The starting design is a 91-residue minibinder against a RidA family protein from the Terrabacteria group. All structures and binding outcomes here are computational predictions from modelled interfaces, not experimental measurements.

Target sequence: MASPISQGTRFGNLVFVSGMGPLDPETKQLTATDIEGQVRSTLDNVDAVLQAGGSSLANTLKVNCYLRDMGDFPVWNKVFKEYFPGDPPARTTVQASAPREGVLVEIEAIGCIPD

Starting binder: LPNASKADQKKLEKKLKKLRKKVRLSQGSEELKKKVKKEIEKFQAEVAGFSPNDPFIKRMQLAGRNMPKALEVEGFRDPDNPVQREQRKNQ

Predicted starting complex, target first:
Amino acid sequence: MASPISQGTRFGNLVFVSGMGPLDPETKQLTATDIEGQVRSTLDNVDAVLQAGGSSLANTLKVNCYLRDMGDFPVWNKVFKEYFPGDPPARTTVQASAPREGVLVEIEAIGCIPD
Amino acid sequence: LPNASKADQKKLEKKLKKLRKKVRLSQGSEELKKKVKKEIEKFQAEVAGFSPNDPFIKRMQLAGRNMPKALEVEGFRDPDNPVQREQRKNQ
Repeated sequence: MASPISQGTRFGNLVFVSGMGPLDPETKQLTATDIEGQVRSTLDNVDAVLQAGGSSLANTLKVNCYLRDMGDFPVWNKVFKEYFPGDPPARTTVQASAPREGVLVEIEAIGCIPD
Repeated sequence: LPNASKADQKKLEKKLKKLRKKVRLSQGSEELKKKVKKEIEKFQAEVAGFSPNDPFIKRMQLAGRNMPKALEVEGFRDPDNPVQREQRKNQ
């Protein structure tokens, strides 16, 4: 059965990325068991979808992050600073239960295609 | 390994911009994706000839690292992509 959603969409110079998790897109397996590894893997998946639309992490406008445990916020914030070292995107971070066991984080994003 | 000169930076930025556009336009065509993949590999090899400690090169490495994954993204919807528009006509 085909997926009910697109991984990303484009309208004009805006690229929208579905909520990504820390799964390897080929194997569908968790890439890490700790929050730092999961955040890194998830942001790499987000970047891949952004680049499929012609954008990139460097061109990100907004990030929404959903943490299973807000105690992980310091690690999330550390990795965020590493992945967005210039002018950072707008950001929302909230607690939310993930639908899959072992998944600690979900991230969605909006990026742009610069002129 | 050397740091990137200003001329090297301009050349790599121009190549990255062109390559990213090709990645976007390849969505929906496995034949185009195969061609673009070879160009990504050439870009990655060129970046590898520079110092990995150079902040500019670190940014080029990050962009290049995830670009092959971008070719594997399925279900990217782009209404204005000519390749996808043409494929919808054939369905």

The binder's third helix lies against a target helix, with Asn66 hydrogen bonding to target Asp44 and Asp47. In the following loop, binder Phe76 nestles between that helix and a target strand, Arg77 pairs with the strand's backbone, and Asp78 and Asp80 form salt bridges with target Arg10. From the binder's first helix, Arg20 and Arg24 reach the target loop around Gly54.

## Mutant 1: Gln27 to Leu

This swap in a binder loop makes binding more likely, by the model. Gln27 only grazes target Ala52, whereas leucine packs against it, and alanine's methyl group plausibly prefers a nonpolar neighbour. Binder Arg20 also gains contact with target Gln51, and binder Leu62 with target Tyr83. Leu27 is carried forward.

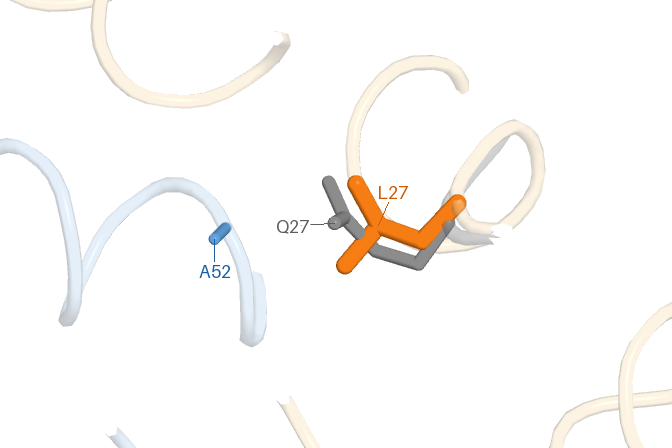
Gln27 to Leu beside target Ala52, with the old side chain gray, the new one orange and target residues blue. Throughout, dashed lines are the polar contacts of just the one model drawn; some don't hold up in repeat predictions, and the text doesn't count them.

## Mutant 2: Leu62 to Ile, Lys69 to Phe

The model rates this third-helix pair less likely to bind than the best design so far. Ile62 keeps leucine's contact with target Tyr83. Phe69 packs against target Pro25 and Glu26, where lysine only brushed target Asp44 and Ala48, and binder Val73 loses Ala48. Removing a positive charge near an acidic patch may hurt, but neither swap is tested alone.

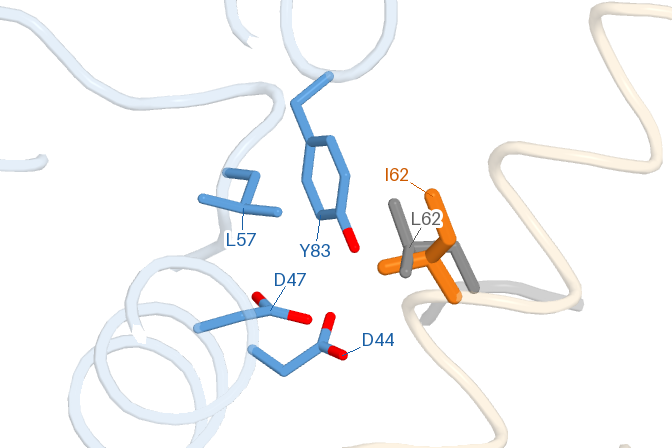
Leu62 to Ile, with target Asp44, Asp47, Leu57 and Tyr83.

## Mutant 3: Leu62 to Phe, Arg77 to His

Predicted binding stays about the same, so neither swap is kept. The larger Phe62 reaches target Leu57 as well as Tyr83. His77 retains the hydrogen bonds to target Gly8 and Arg10, which need only its backbone. Losses elsewhere, including loop hydrogen bonds to target Ser6 and Gln7, may offset the added packing.

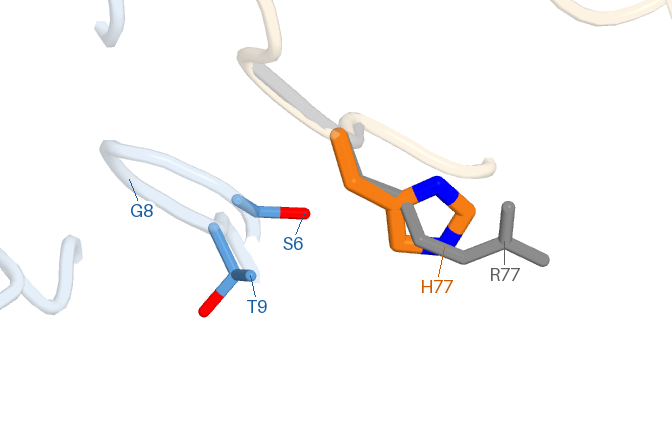
Arg77 to His, with target Ser6, Gly8 and Thr9.

## Mutant 4: Ala63 to Tyr

By the model, this mutant is about as likely to bind as the best design so far. Tyrosine keeps alanine's backbone hydrogen bond to target Gln51 and adds packing against target Ala58, but binder Arg65 loses its salt bridge to target Asp44. There seems to be room for a ring without any net benefit, and alanine stays.

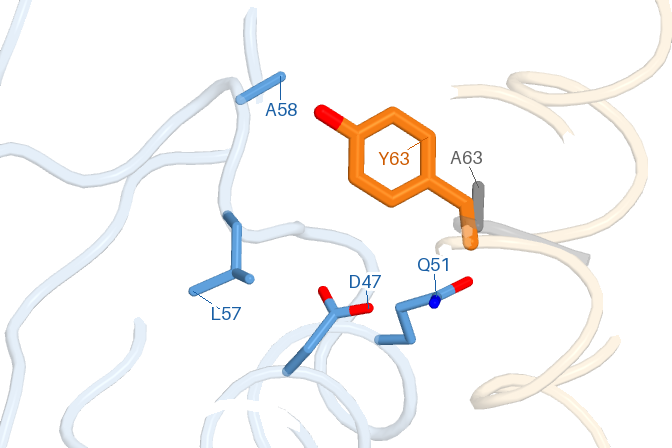
Ala63 to Tyr, with target Asp47, Gln51, Leu57 and Ala58.

## Mutant 5: Ala63 to Glu, Glu72 to Leu, Arg77 to Tyr

Together these leave the modelled chance of binding essentially unchanged. Glu63 adds a hydrogen bond to target Ser56, Leu72 meets target Glu26 where glutamate had no steady partner, and Tyr77 preserves the strand pairing. Binder Arg20 and Arg24 both lose packing, perhaps cancelling the gains. The set is not adopted.

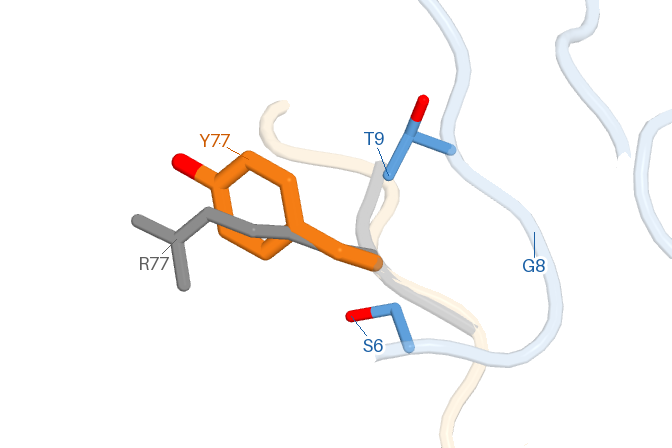
Arg77 to Tyr, with target Ser6, Gly8 and Thr9.

## Mutant 6: Arg20 to Gln, Arg24 to Leu

The result is less likely to bind, by the model. Arg20 lies along target Gln51 and Gly54 through Ser56, hydrogen bonding to the Ser55 backbone, while the shorter glutamine hardly reaches. Leu24 still covers target Gly53 and Gly54 and removes a like-charge pairing with target Arg10, but it no longer packs against that residue. Binder Asp80 also loses its salt bridge to Arg10. The lost contacts apparently outweigh any relief from repulsion.

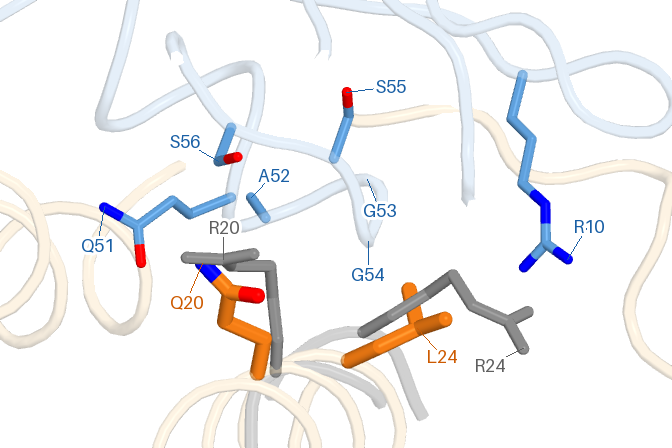
Arg20 to Gln and Arg24 to Leu, with target Arg10 and Gln51 through Ser56.

## Mutant 7: Asn66 to Arg, Met67 to Ala

Binding becomes far less likely in the model. Arg66 looks attractive, replacing asparagine's hydrogen bond with salt bridges to target Asp44 and Asp47 and touching target Tyr83. However, Ala67 gives up most of methionine's packing against target Gln51, and binder Arg20 loses much of its hold. Arginine's bulk or the missing methionine could be responsible.

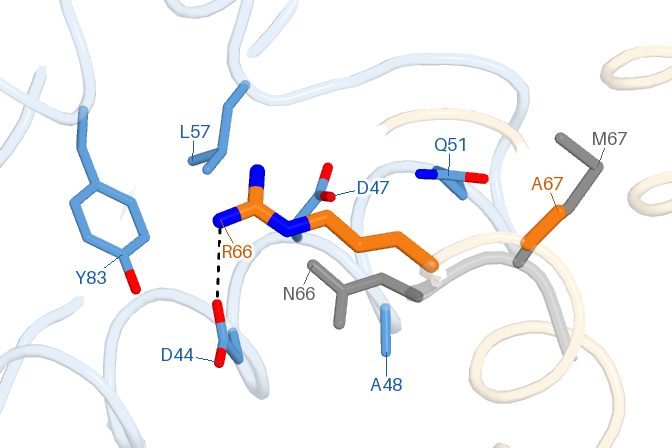
Asn66 to Arg and Met67 to Ala, with target Asp44, Asp47, Gln51 and Tyr83.

## Mutant 8: Asn66 to Asp

This single swap leaves the design far less likely to bind, by the model. Aspartate is nearly the same shape and still sits against target Asp44 and Asp47. But it trades a hydrogen bond donor for a negative charge beside those carboxylates, so repulsion and the lost bond are the likely causes. Binder Arg20 again loses contacts.

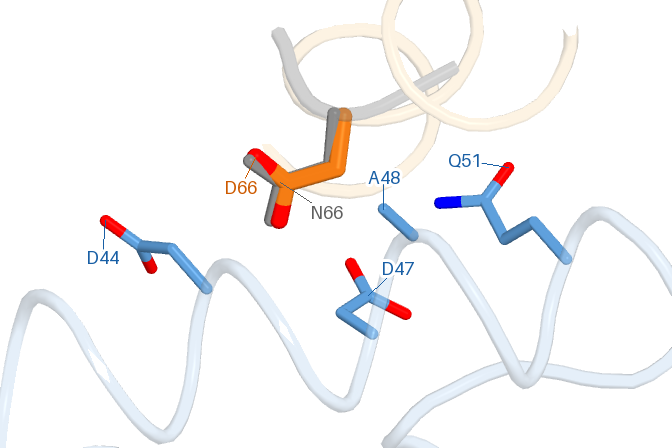
Asn66 to Asp, with target Asp44, Asp47, Ala48 and Gln51.

## Mutant 9: Asn66 to Leu, Lys69 to Tyr, Phe76 to Val

The predicted likelihood of binding falls sharply. The model cannot place this binder reliably, so there are no new contacts to read. Leucine cannot hydrogen bond to the target aspartates, and valine is probably too small for Phe76's site among target Gly8 through Arg10, Val15, Val49, Ala52 and Gly53. Tyr69 may contribute too.

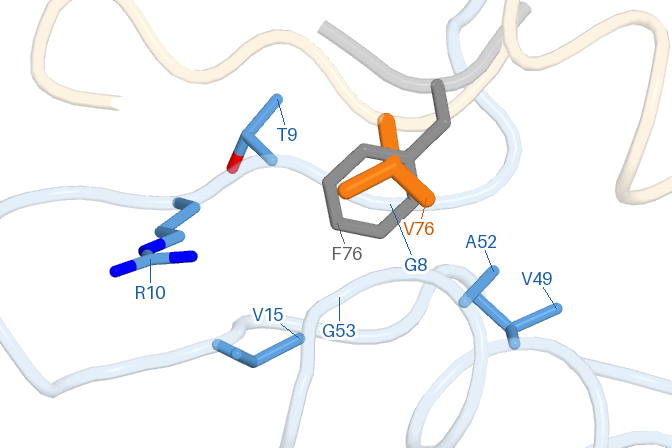
Phe76 to Val, with target Gly8 through Arg10, Val15, Val49, Ala52 and Gly53.

## Mutant 10: Leu62 to Val, Ala63 to Ile, Asn66 to Leu

The model finds this combination less likely to bind. Val62 falls short of target Tyr83, while Ile63 keeps the backbone bond to target Gln51. Leu66 packs against the target aspartates without asparagine's hydrogen bond, and binder Arg20 loosens. Covering carboxylates with a nonpolar group is usually costly, though the blame may be shared.

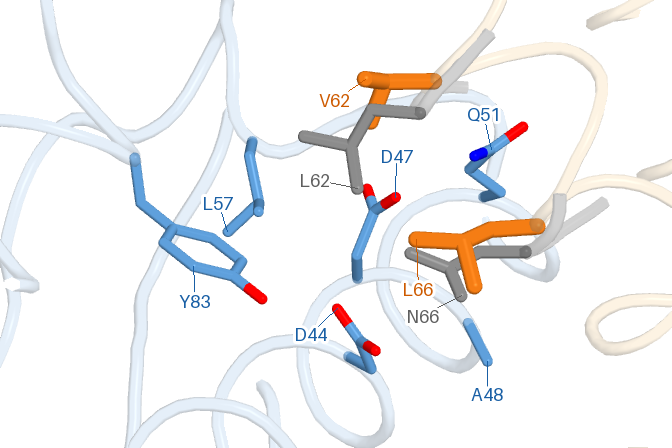
Leu62 to Val and Asn66 to Leu, with target Asp44, Asp47 and Tyr83.

## Mutant 11: Arg20 to Tyr, Arg65 to Phe, Asn66 to Leu

Here the design is much less likely to bind, by the model, and no trustworthy arrangement emerges. The swaps remove the side chains that bond to the target's Ser55 backbone, Asp44 and Asp47. Losing those polar contacts together is a plausible cause.

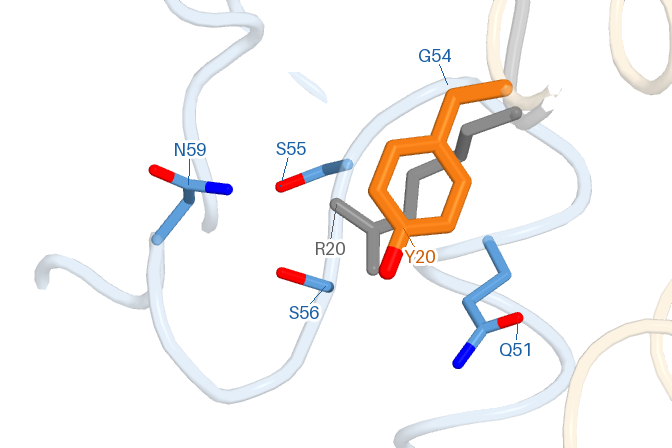
Arg20 to Tyr, with target Gln51, Gly54 through Ser56 and Asn59.

## Mutant 12: Ala63 to Glu, Pro68 to Gln, Arg77 to Tyr

These swaps make the design more likely to bind, by the model, and all are carried forward. Glu63 adds a side-chain hydrogen bond to target Gln51, despite sitting near target Asp47. Tyr77 keeps the strand pairing and now packs against target Thr9. Binder Arg65 loses its salt bridge, so that bond appears dispensable.

Neither proline nor glutamine at binder position 68 makes steady contact, but removing proline may stabilize the third helix. Mutant 5 had Glu63 and Tyr77 without a gain, which hints at a role for Gln68, although that mutant also carried Leu72.

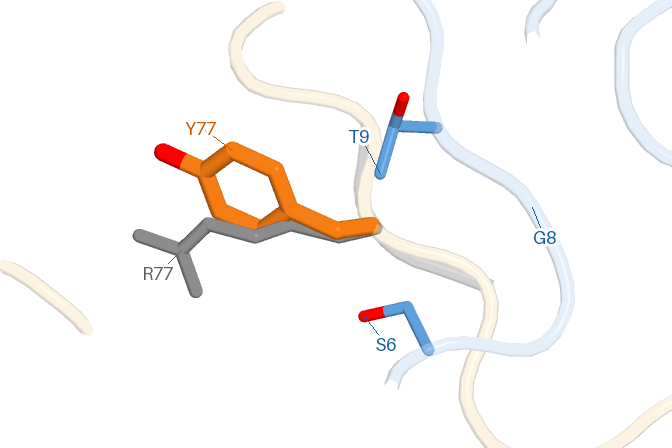
Arg77 to Tyr, with target Ser6, Gly8 and Thr9.

## Mutant 13: Asn66 to Asp, Met67 to Glu

Against the updated best design so far, the model makes binding far less likely and finds no dependable placement. Asp66 again puts negative charge where asparagine bonds to the target aspartates. Glu67 adds more in place of methionine's packing against target Gln51. Mutant 8 suggests Asp66 could account for much of the drop.

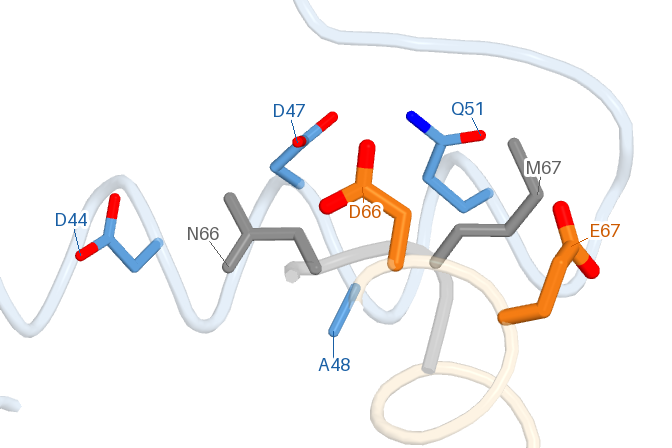
Asn66 to Asp and Met67 to Glu, with target Asp44, Asp47, Ala48 and Gln51.

## Mutant 14: Leu27 to Phe, Tyr77 to Met

This pair lowers the computed chance of binding. Met77 reproduces tyrosine's backbone bonds and its packing against target Thr9, whereas Phe27 loses leucine's contact with target Ala52. That points tentatively to position 27, where the rigid ring may fit poorly.

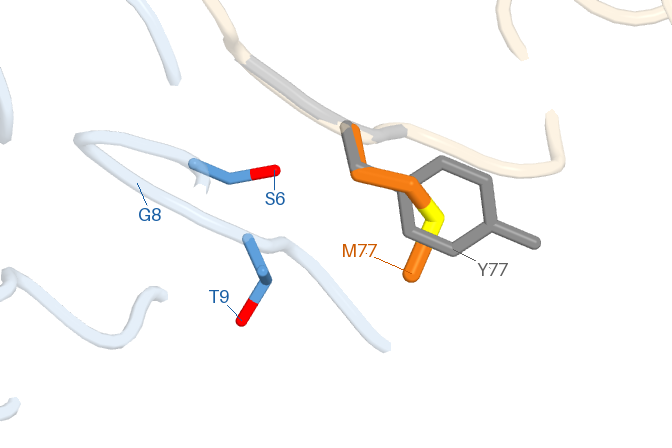
Tyr77 to Met, with target Ser6, Gly8 and Thr9.

## Mutant 15: Lys34 to Ala, Glu72 to Leu

By the model, this mutant is more likely to bind, and both swaps are kept. Position 34, in the binder's second helix, has no steady target contact either way. Leu72 packs against target Glu26, where glutamate made no lasting contact and might have been repelled. Leu72 brought no net gain in mutant 5, however, and Ala34 could help indirectly by favoring the helix.

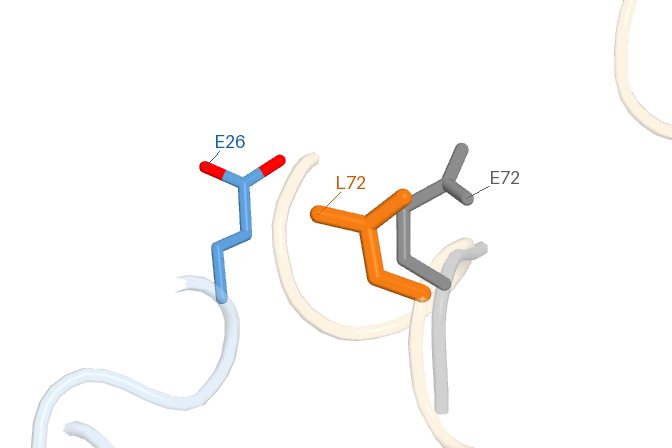
Glu72 to Leu beside target Glu26.

## Mutant 16: Lys35 to Glu

The model sees about the same chance of binding. Neither residue at this second-helix position engages the target, which probably explains why reversing the charge matters so little. Lysine stays.

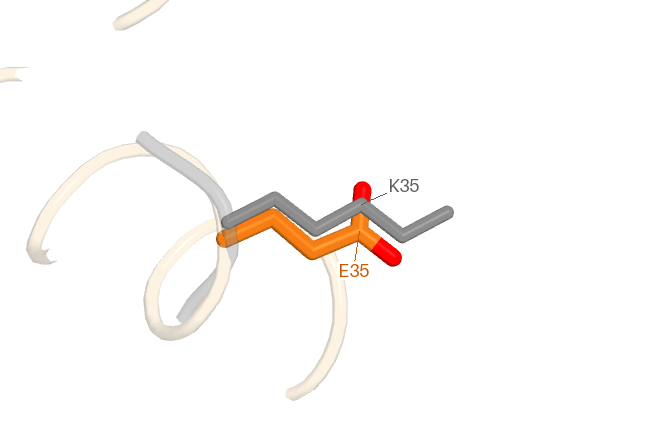
Lys35 to Glu, with no target residue close enough to draw.

## Mutant 17: Lys17 to Arg, Asn53 to Asp, Gln61 to Lys

Binding is neither clearly more nor less likely in the model, and the swaps are left out. Arg17 loses lysine's hydrogen bond to the target Asp115 backbone, while binder Arg20 regains its bond to target Ser55, possibly an even trade. Binder positions 53 and 61 have no steady target contact before or after.

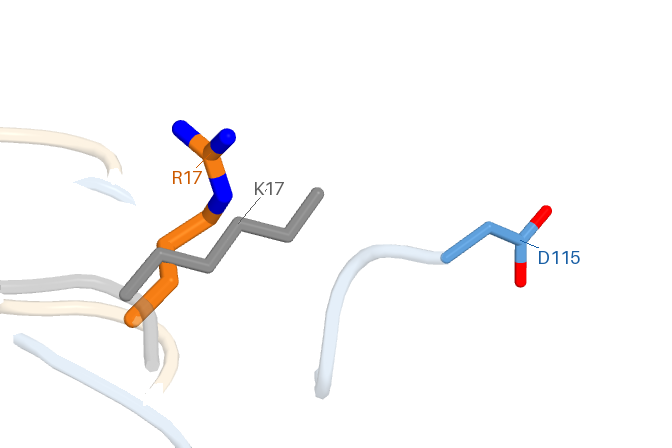
Lys17 to Arg near target Asp115.

## What this target wants

The overall best is mutant 15, carrying Leu27, Ala34, Glu63, Gln68, Leu72 and Tyr77. By the model it is far more likely to bind than the starting design, and its interface is predicted with confidence.

Final binder: LPNASKADQKKLEKKLKKLRKKVRLSLGSEELKAKVKKEIEKFQAEVAGFSPNDPFIKRMQLEGRNMQKALLVEGFYDPDNPVQREQRKNQ

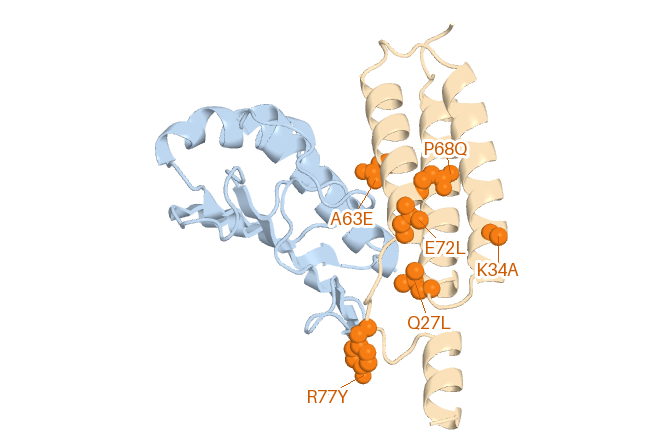
The final complex, with the target pale blue, the binder pale orange and side chains changed from the start as orange spheres.

The predictions favor a small, neutral hydrogen bond donor at binder position 66, facing target Asp44 and Asp47. Every mutant that replaces this asparagine fares worse. They also favor leucine at 27 against target Ala52, and keeping the ring of Phe76, the reach of Arg20 and the packing of Met67, though those last three are only changed alongside other swaps.

Binder position 77 pairs with the target strand through its backbone and accepts varied side chains. Asp78 and Asp80 complement target Arg10 but are never varied. Glu63 by target Gln51 and Leu72 by target Glu26 are favored only as parts of combinations.

Above all, the predictions argue against negative charge at binder position 66, and against giving up polar contacts with the target's aspartates and Ser55 loop for nonpolar bulk.